Researcher: The target is a putative bacterial pterin-4-alpha-carbinolamine dehydratase, with this sequence: MKRLSEYPCAATPKGAPKLTDEQQRELVQQIVDWQIELNSGTAQLSRVYQVDNFVQAMAFANQITLIAEDGNHHPALLVEWGRIRVSWWSHSIGGLHLNDFVMAAKTDEIYNAL

The starting design is a 76-residue minibinder: DDSIFEEDPEEVAALIRFAPDASKEVALILTLINRKAGKALVIDYDKNGNVISKKRESASNFDLEADFGDFSAFAN

Backbone model:
């Protein structure tokens, strides 16, 4: 079975079903440093990464942007001095789809290769 | 305002939000916030990376937790 990061990602189709709570629990165990948070009732995957300074946080954010453009699926990014918060969710369904977990795993691989 | 980095540059946060779909004229909104200086800079980009708008604002206009997932700023 492929790692999550090896799955292709594309824009989540409008009307695709949201993942069940059980599905989310199983998938999030494969990305152990991520949390599922509710933001105004919308489930989102979120992680804060530690880096050395603002420049390194922005460099990481740029690499995330490249995978977001490639997958036609984009996160929210909050870049601060020494850290970056990344959140993935599917706007078209107002919640979490497999794509979001795939992108979270790809984000982790970028970070681990720094 | 380029002065957002002049005072306490390590206090600057950058909020990056991407348009939810390709129909939006604004493809990316960059919000730079220096809460210690009380300043913010909001830059709208089109899909080609061109600046559409650049506005100075008060840092008090932004709640980073609430704004982190807010897509209402994107126009068709």
């Amino acid at each position: 079975m492929k790692r999550l990061s090896e799955y292709p990602c594309a824009a989540t189709p409008k009307g695709a079903p949201k993942l069940t709570d059980e599905q989310q629990r199983e998938l999030v165990q494969q990305i152990v440093d991520w949390q599922i948070e509710l933001n105004s009732g919308t489930a989102q995957l979120s992680r804060v990464y530690q880096v050395d300074n603002f420049v390194q946080a922005m460099a990481f954010a740029n690499q995330i942007t490249l995978i977001a453009e490639d997958g036609n699926h984009h996160p929210a990014l909050l870049v601060e001095w020494g850290r970056i918060r990344v959140s993935w969710w599917s706007h078209s369904i107002g919640g979490l789809h497999l794509n979001d977990f795939v992108m979270a795993a790809k984000t982790d691989e970028i970070y681990n290769a720094l | 305002d380029d002065s957002i980095f002049e005072e306490d540059p390590e206090e600057v946060a950058a909020l990056i939000r991407f348009a939810p779909d390709a129909s939006k004229e604004v493809a990316l909104i960059l919000t730079l916030i220096n809460r210690k200086a009380g300043k913010a800079l909001v830059i709208d980009y089109d899909k080609n990376g061109n600046v559409i708008s650049k506005k100075r604002e008060s840092a008090s206009n932004f709640d980073l937790e609430a704004d982190f997932g807010d897509f209402s700023a994107f126009a068709n």

Where does it sit?

Modeller: Its first strand pairs with the target strand containing Leu77 and Val79, and its second helix lies against target Leu78 and Arg85. Binder loops reach target Trp81, Trp89 and His91. Every structure and binding outcome here is computed, not measured. Each variant is compared with the parent sequence, meaning the best binder so far.

Researcher: Is the variant with Asp8→Tyr, Ala13→Thr, Phe18→Ala and Leu64→Tyr a stronger or weaker binder than the start?

Modeller: A far weaker one in the prediction, with no reliable placement on the target. Binder Phe18 normally rests against target Thr65, His74 and Pro75, and alanine cannot fill that space. That is a plausible cause, but binder Ala13 and Leu64 also have target contacts to lose, at Glu80 and Leu78.

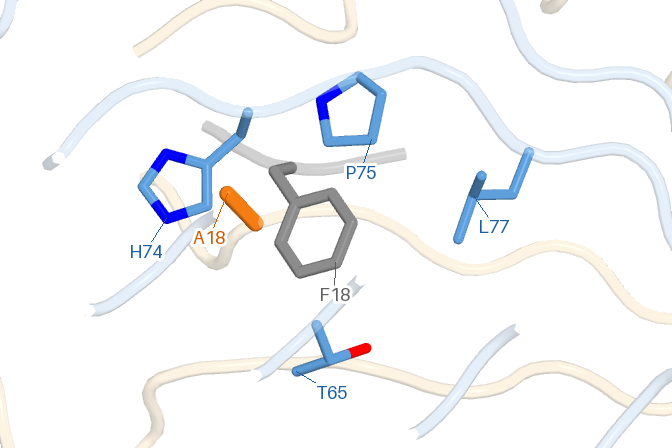
Phe18→Ala is shown with the old side chain gray, the new one orange, and target Thr65, His74, Pro75 and Leu77 blue. Only one of the repeated predictions is pictured each time, with dashes for its possible hydrogen bonds; some don't hold up in repeat predictions, and the text doesn't count them.

Researcher: With Glu10→Pro and Leu15→Phe, does it bind more tightly or more loosely?

Modeller: More loosely, the prediction says, and its position is uncertain. In the parent sequence, Glu10 touches target Trp81 and Leu15 touches target Leu78. Proline may constrain the loop, or the rigid ring may fit poorly beside the paired strands.

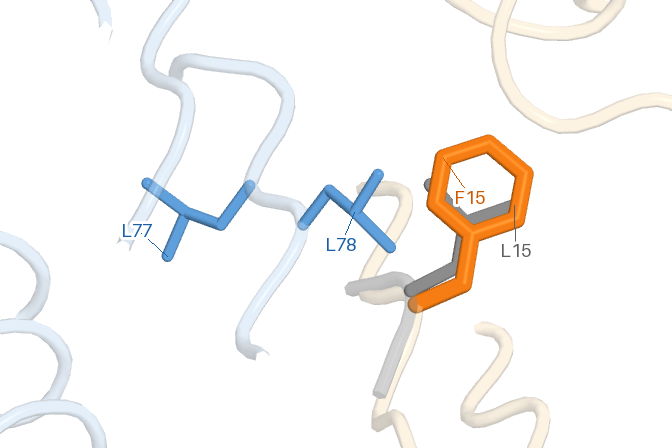
Leu15→Phe is shown beside target Leu77 and Leu78.

Researcher: Do Glu10→Asp, Gly69→Lys and Ala75→Pro strengthen or weaken the complex?

Modeller: They strengthen the modelled complex, so this becomes the parent sequence. Binder Lys69 settles against target Asn39, which glycine only grazed, perhaps thanks to its longer reach. Binder Asp10 stays on target Trp81, binder Phe71 gains target Thr42, and the new proline makes no lasting contact. No one replacement can take the credit.

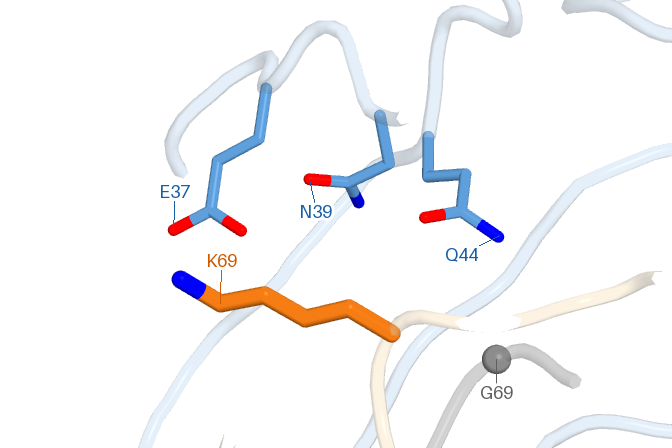
Gly69→Lys is shown near target Glu37, Asn39 and Gln44, with the old binder overlaid on the new pose.

Researcher: Is binding preserved with Ile16→Tyr, Phe18→Leu and Phe68→Ser?

Modeller: No, predicted binding is greatly reduced, and no dependable arrangement emerges. Binder Ile16 ordinarily makes a backbone hydrogen bond with target Leu77, while binder Phe68 covers target Ala76 to Leu78 and Arg85 to Ser87. A small, polar serine probably leaves that surface uncovered, though either strand replacement could also hurt.

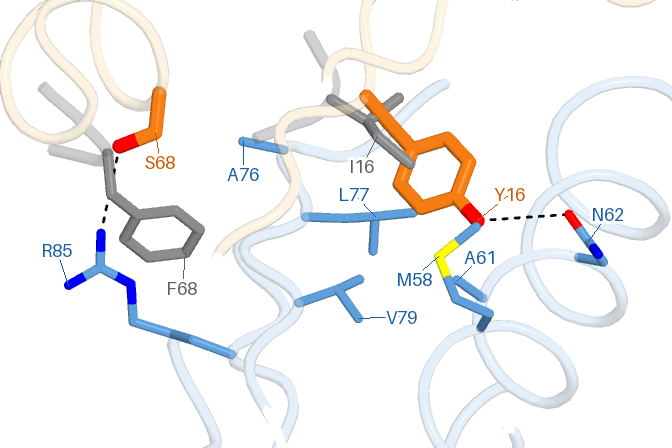
Ile16→Tyr and Phe68→Ser are shown with target residues including Met58, Ala76, Leu77 and Arg85.

Researcher: What is the expected outcome of Leu28→Gln and Lys55→Thr?

Modeller: Probably improved binding, and both are carried forward. Gln28, in the binder's second strand, just brushes target Thr65, where leucine had no stable contact. Binder position 55 stays off the interface. So small a change does little to explain the gain.

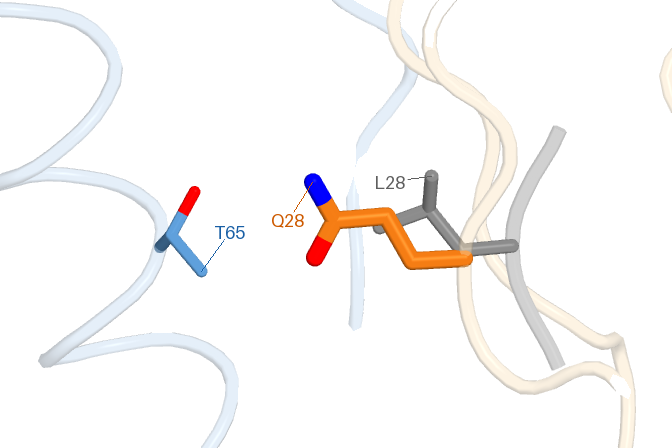
Leu28→Gln is shown near target Thr65.

Researcher: Do Asp8→His and Glu57→Gly make a stronger binder or a weaker one?

Modeller: A stronger one, as computed, and both join the parent sequence. Neither the loop position nor the strand position steadily touches the target, before or after, and binder Asp10 loses a hydrogen bond to target Trp81. The contacts leave this result unexplained.

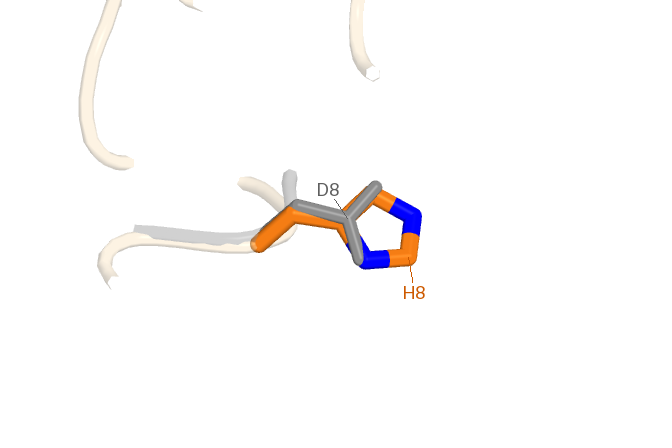
Asp8→His is shown with no target residue close enough to draw.

Researcher: Is binding tighter or looser with Ile4→Val and Asn48→Asp?

Modeller: Neither; it is predicted to bind about as well, so the parent sequence stays. These positions, in the first helix and a loop, lie off the interface. Binder Pro9 takes over from Phe5 against target Phe54, and binder Ile16 gains target Met58, without evident benefit.

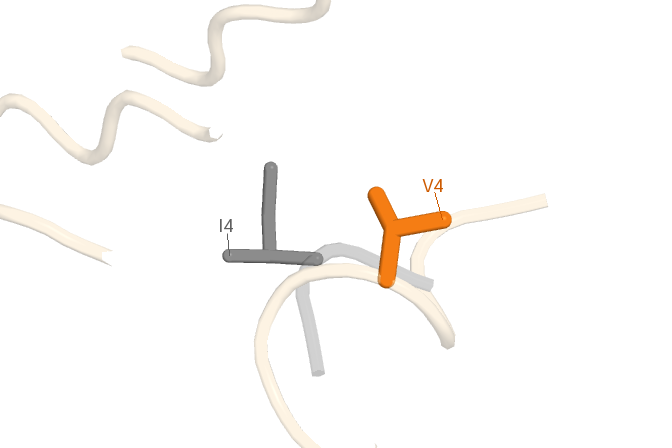
Ile4→Val is shown without any nearby target residue.

Researcher: Do Ala19→Pro and Asp67→Leu strengthen or weaken the complex?

Modeller: They do neither in the prediction, and are not kept. Neither position engages the target with its old or new side chain. Binder Pro9 again replaces Phe5 against target Phe54, while binder Leu64 leaves target Leu78.

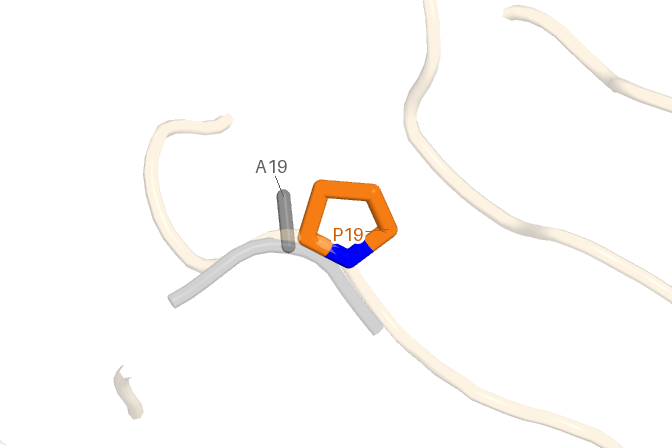
Ala19→Pro is shown with no target residue in drawing range.

Researcher: Is binding preserved with Val12→Phe, Ala14→Tyr and Phe68→Asp?

Modeller: No, modelled binding falls sharply, and the binder cannot be placed reliably. Its Val12 and Ala14 normally sit against target Phe54, where two aromatic rings may be too bulky. Aspartate also puts a charge where the binder's Phe68 covered a largely nonpolar patch.

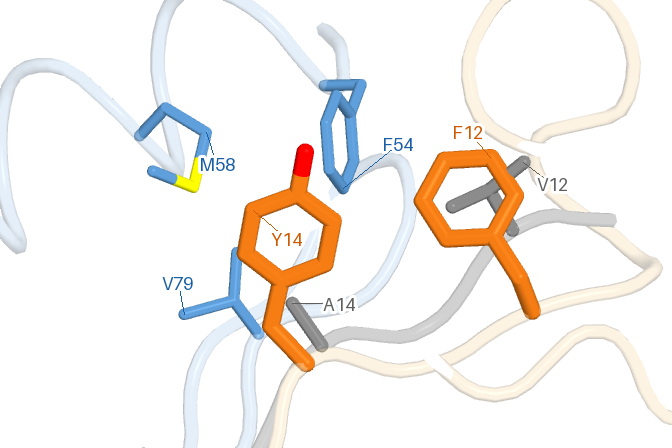
Ala14→Tyr and Val12→Phe are shown with target Phe54, Met58 and Val79.

Researcher: What should be expected from Val12→Leu, Ala13→Asn and Ala14→Trp?

Modeller: Probably much diminished binding, with no trustworthy bound structure. All three enlarge side chains in the first strand, where binder Ala14 makes a backbone hydrogen bond with target Val79. Changes to this stretch alone are enough to do harm, perhaps because crowding keeps the strands apart.

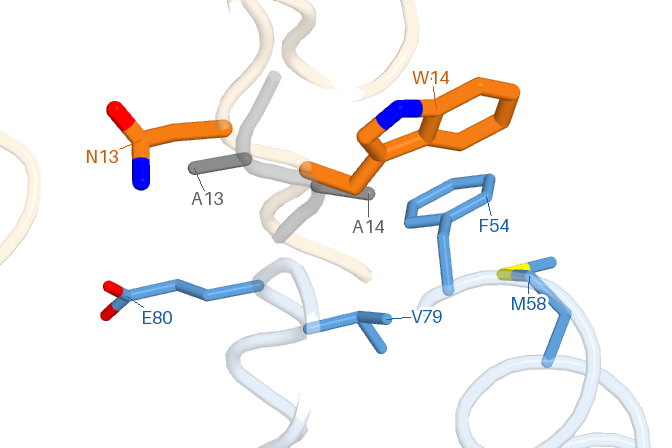
Ala14→Trp and Ala13→Asn are shown with target Phe54, Met58, Val79 and Glu80.

Researcher: Which describes the Glu65→Tyr and Lys69→Asn variant, stronger or weaker?

Modeller: Weaker, by prediction. Binder Glu65 forms a salt bridge with target Arg85, whereas tyrosine touches the arginine without offering an opposite charge. Binder Asn69 still meets target Asn39, so the lost charge pair is the likelier cause, though it is not isolated.

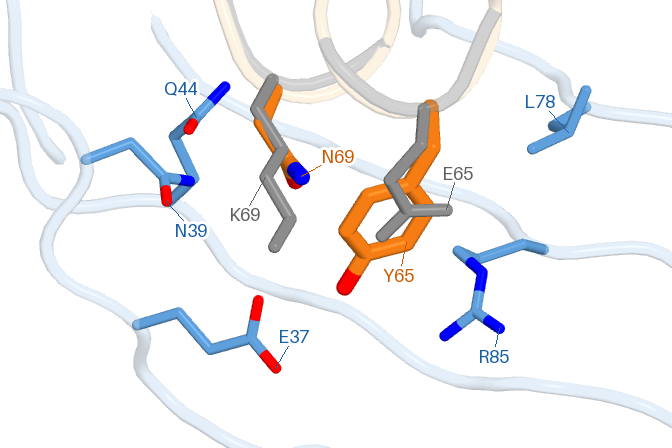
Lys69→Asn and Glu65→Tyr are shown with target Glu37, Asn39, Gln44, Leu78 and Arg85.

Researcher: Does the variant with Asp10→Glu, Ala13→Met and Leu15→Met bind more tightly or more loosely?

Modeller: More loosely, as modelled. Binder Glu10 keeps target Trp81 and binder Met13 reaches target Leu78 and Glu80, but binder Met15 only skims the target leucine that Leu15 rested on. Binder Glu65 also ends up near target Glu80, so poorer packing and charge repulsion may both contribute.

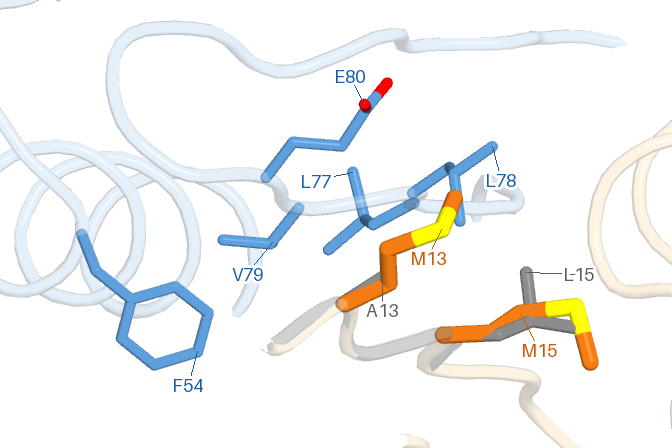
Ala13→Met and Leu15→Met are shown with target Phe54 and Leu77 through Glu80.

Researcher: Do Ala14→Thr, Leu15→Ile, Phe68→Leu and Phe71→Asn strengthen or weaken the complex?

Modeller: They greatly weaken the predicted complex. Binder Thr14 keeps the backbone hydrogen bond, but it and Val12 lose target Phe54, and binder Ile15 hardly reaches target Leu78. Binder Leu68 covers less surface, while binder Asn71 hydrogen-bonds to target His91 but gives up target Thr42 and Trp89. The cost may come from thinner packing in several places.

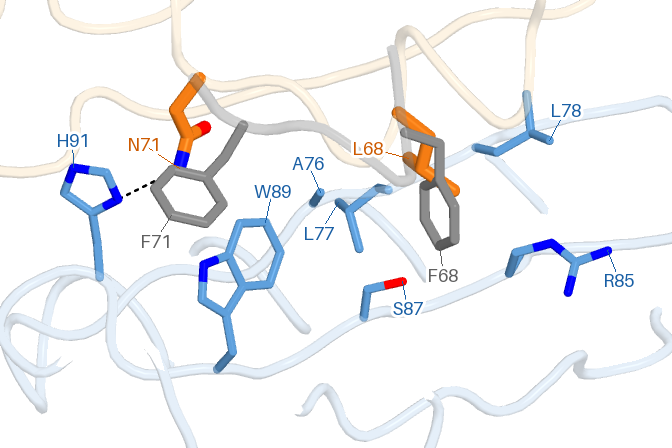
Phe68→Leu and Phe71→Asn are shown with target residues including Leu78, Arg85, Trp89 and His91.

Researcher: Is binding preserved with Ala14→Tyr, Leu15→Met and Phe68→Tyr?

Modeller: No, computed binding is much reduced. Binder Tyr68 adds hydrogen bonds to target Ala76 and Ser87, and binder Tyr14 keeps the strand pairing. However, the binder's Met15 only grazes target Leu78, its Val12 loses target Phe54, and its Phe18 loses target Thr65. The new hydrogen bonds apparently cannot offset the disturbed packing.

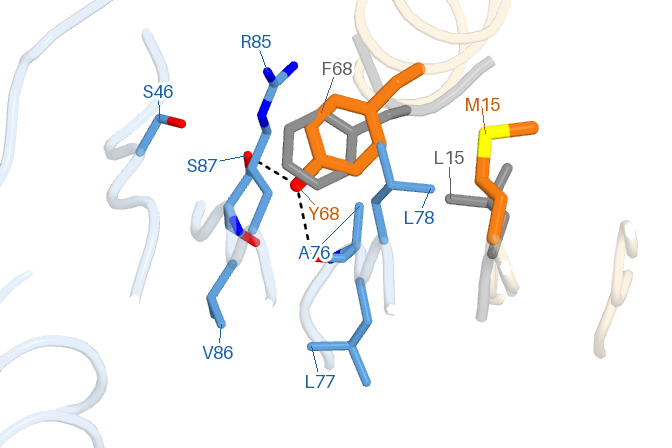
Phe68→Tyr and Leu15→Met are shown with target residues including Ala76, Leu78, Arg85 and Ser87.

Researcher: What is the expected outcome of Pro20→Leu, Arg35→Asp and Lys69→Ile?

Modeller: Probably greatly diminished binding. Binder Leu20 and Ile69 retain the contacts with target His91 and Asn39, respectively. Binder loop residue Arg35, though, forms a salt bridge with target Glu80 that aspartate cannot make. The charge reversal is a reasonable suspect, although losing proline's rigidity could matter too.

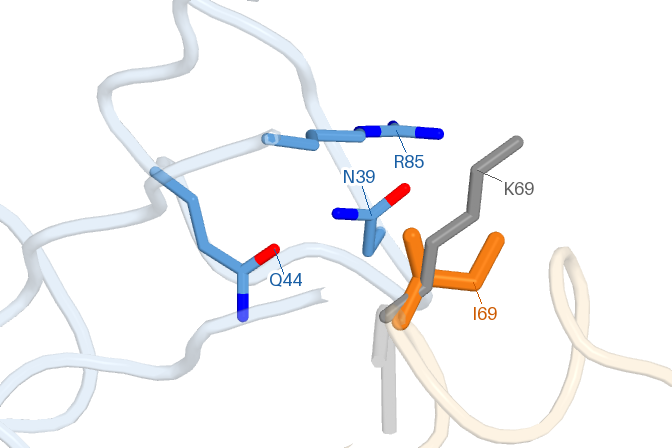
Lys69→Ile is shown with target Asn39, Gln44 and Arg85.

Researcher: Do Asp10→Thr and Phe68→Leu give a stronger binder or a weaker one?

Modeller: Neither; predicted binding is equivalent, and the parent sequence stays. Binder Thr10 still touches target Trp81. Binder Leu68 loses target Val86 and Ser87 but holds target Ala76 to Leu78 and Arg85. A smaller hydrophobic residue seems sufficient, which suggests that the earlier variant containing Leu68 suffered mainly from its other replacements.

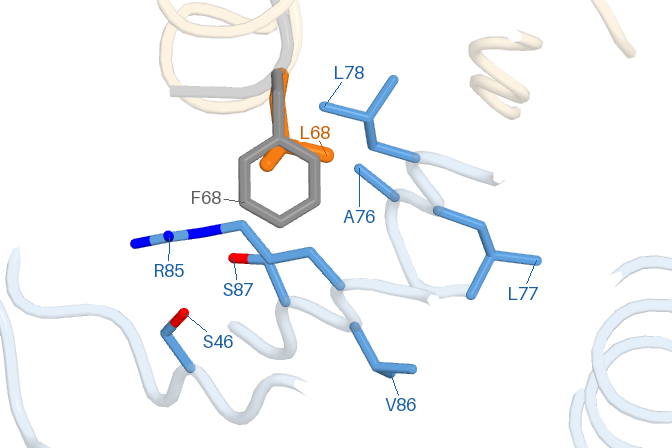
Phe68→Leu is shown with target Ser46, Ala76 through Leu78, and Arg85 through Ser87.

Researcher: Is binding tighter or looser with Ala13→Ile, Ile16→Val, Glu65→Asp and Phe71→His?

Modeller: Far looser, according to the prediction. Yet binder Val16 keeps its backbone bond to target Leu77, binder Asp65 keeps the salt bridge, and binder Ile13 meets target Leu78 and Glu80. The visible loss is between binder position 71 and target His91, which hardly accounts for so large a drop.

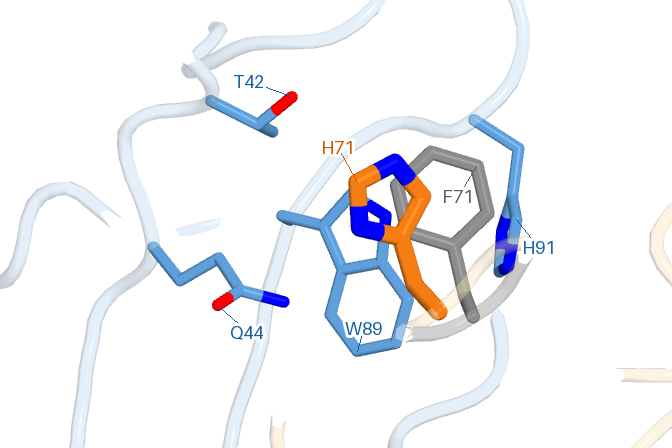
Phe71→His is shown with target Thr42, Gln44, Trp89 and His91.

Researcher: Do Ile4→Val, Asn50→Lys, Phe62→Tyr and Asp67→Leu strengthen or weaken the complex?

Modeller: They are predicted to strengthen it, and all enter the parent sequence. None has a lasting target contact, so the effect may be indirect. Binder Pro9 gains target Phe54 and Trp81, and binder Ala13 gains target Glu80, while binder Phe5, Leu64 and Phe71 lose target Phe54, Leu78 and Trp89, respectively. These exchanges offer no clear explanation.

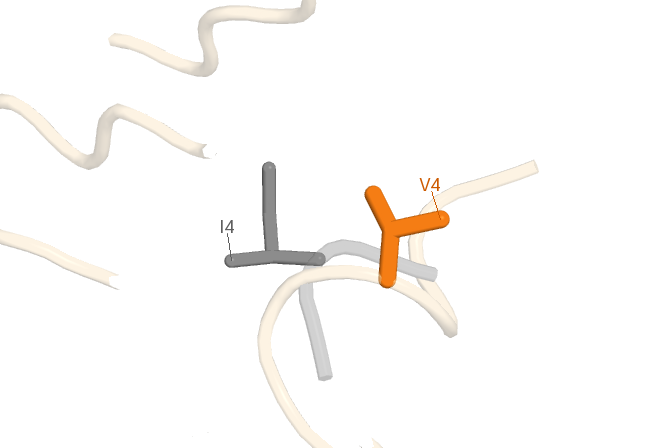
Ile4→Val is shown with no target residue near enough to include.

Researcher: Is binding preserved with Pro9→Ser, Leu15→Phe, Pro20→Glu and Glu65→Tyr?

Modeller: No, expected binding drops steeply, and the binder shifts on the target. Its Phe15 spreads over target Ala76 to Leu78, and its Tyr65 trades the salt bridge for hydrogen bonds to target Glu80, Arg83 and Arg85. Binder Ser9 loses target Trp81, and binder Glu20 loses target His91. The larger rings may gain local contacts at the expense of overall fit.

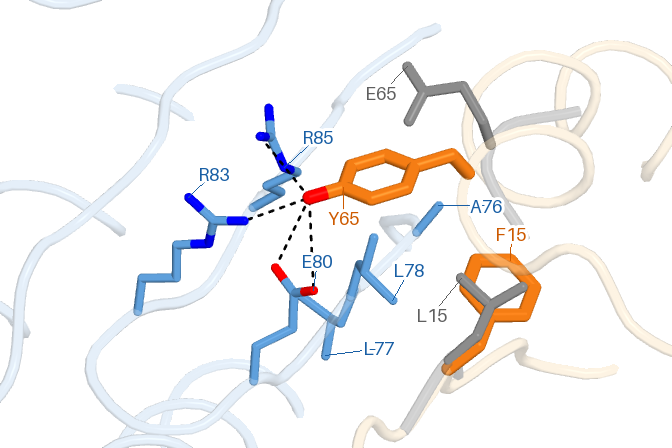
Leu15→Phe and Glu65→Tyr are shown with target Ala76 through Leu78, Glu80, Arg83 and Arg85.

Researcher: Which design is best overall?

Modeller: The predictions favor this sequence: DDSVFEEHPDEVAALIRFAPDASKEVAQILTLINRKAGKALVIDYDKNGKVISKTRGSASNYDLEALFKDFSAFPN

It carries Ile4→Val, Asp8→His, Glu10→Asp, Leu28→Gln, Asn50→Lys, Lys55→Thr, Glu57→Gly, Phe62→Tyr, Asp67→Leu, Gly69→Lys and Ala75→Pro. Its predicted binding is far better than the start's, and its interface is modelled with confidence, although most of these replacements make no steady target contact.

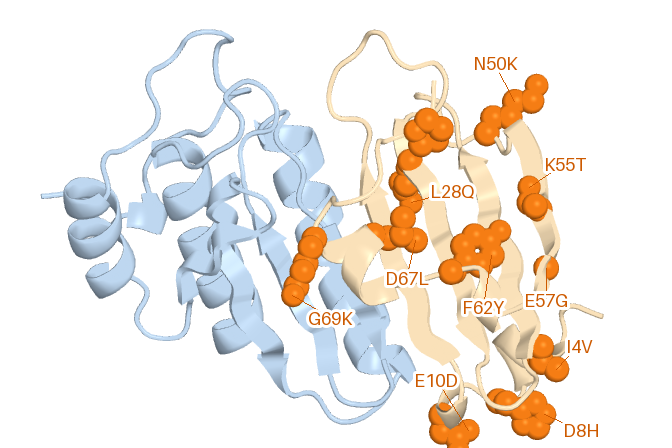
The whole final complex is shown with the target pale blue, the binder pale orange, and side chains that differ from the start as orange spheres.

Researcher: What does this target want from a binder?

Modeller: The predictions favor a strand whose Ala14 and Ile16 pair with the backbone of target Val79 and Leu77. They favor small residues at binder positions 13 and 14, amid hydrophobic ones: Val12 on target Phe54, Leu15 on target Leu78, and Phe18 on target Thr65, His74 and Pro75.

In the binder's second helix, they favor glutamate at 65 opposite target Arg85, phenylalanine or apparently leucine at 68, and lysine at 69 against target Asn39. Among its loops, Pro9 meets target Phe54 and Trp81, Pro20 meets target His91, Asp70 meets target Trp89, and Phe71 ends up against target Asn39 and Ser40. Binder position 10 seems to accept aspartate or threonine beside target Trp81.

Because the replacements come in groups, each preference is an inference. With that limit, the predictions argue against enlarging binder positions 12 to 14, reshaping Leu15, putting a polar residue at 68 or 71, or giving up salt bridges, even in return for new hydrogen bonds.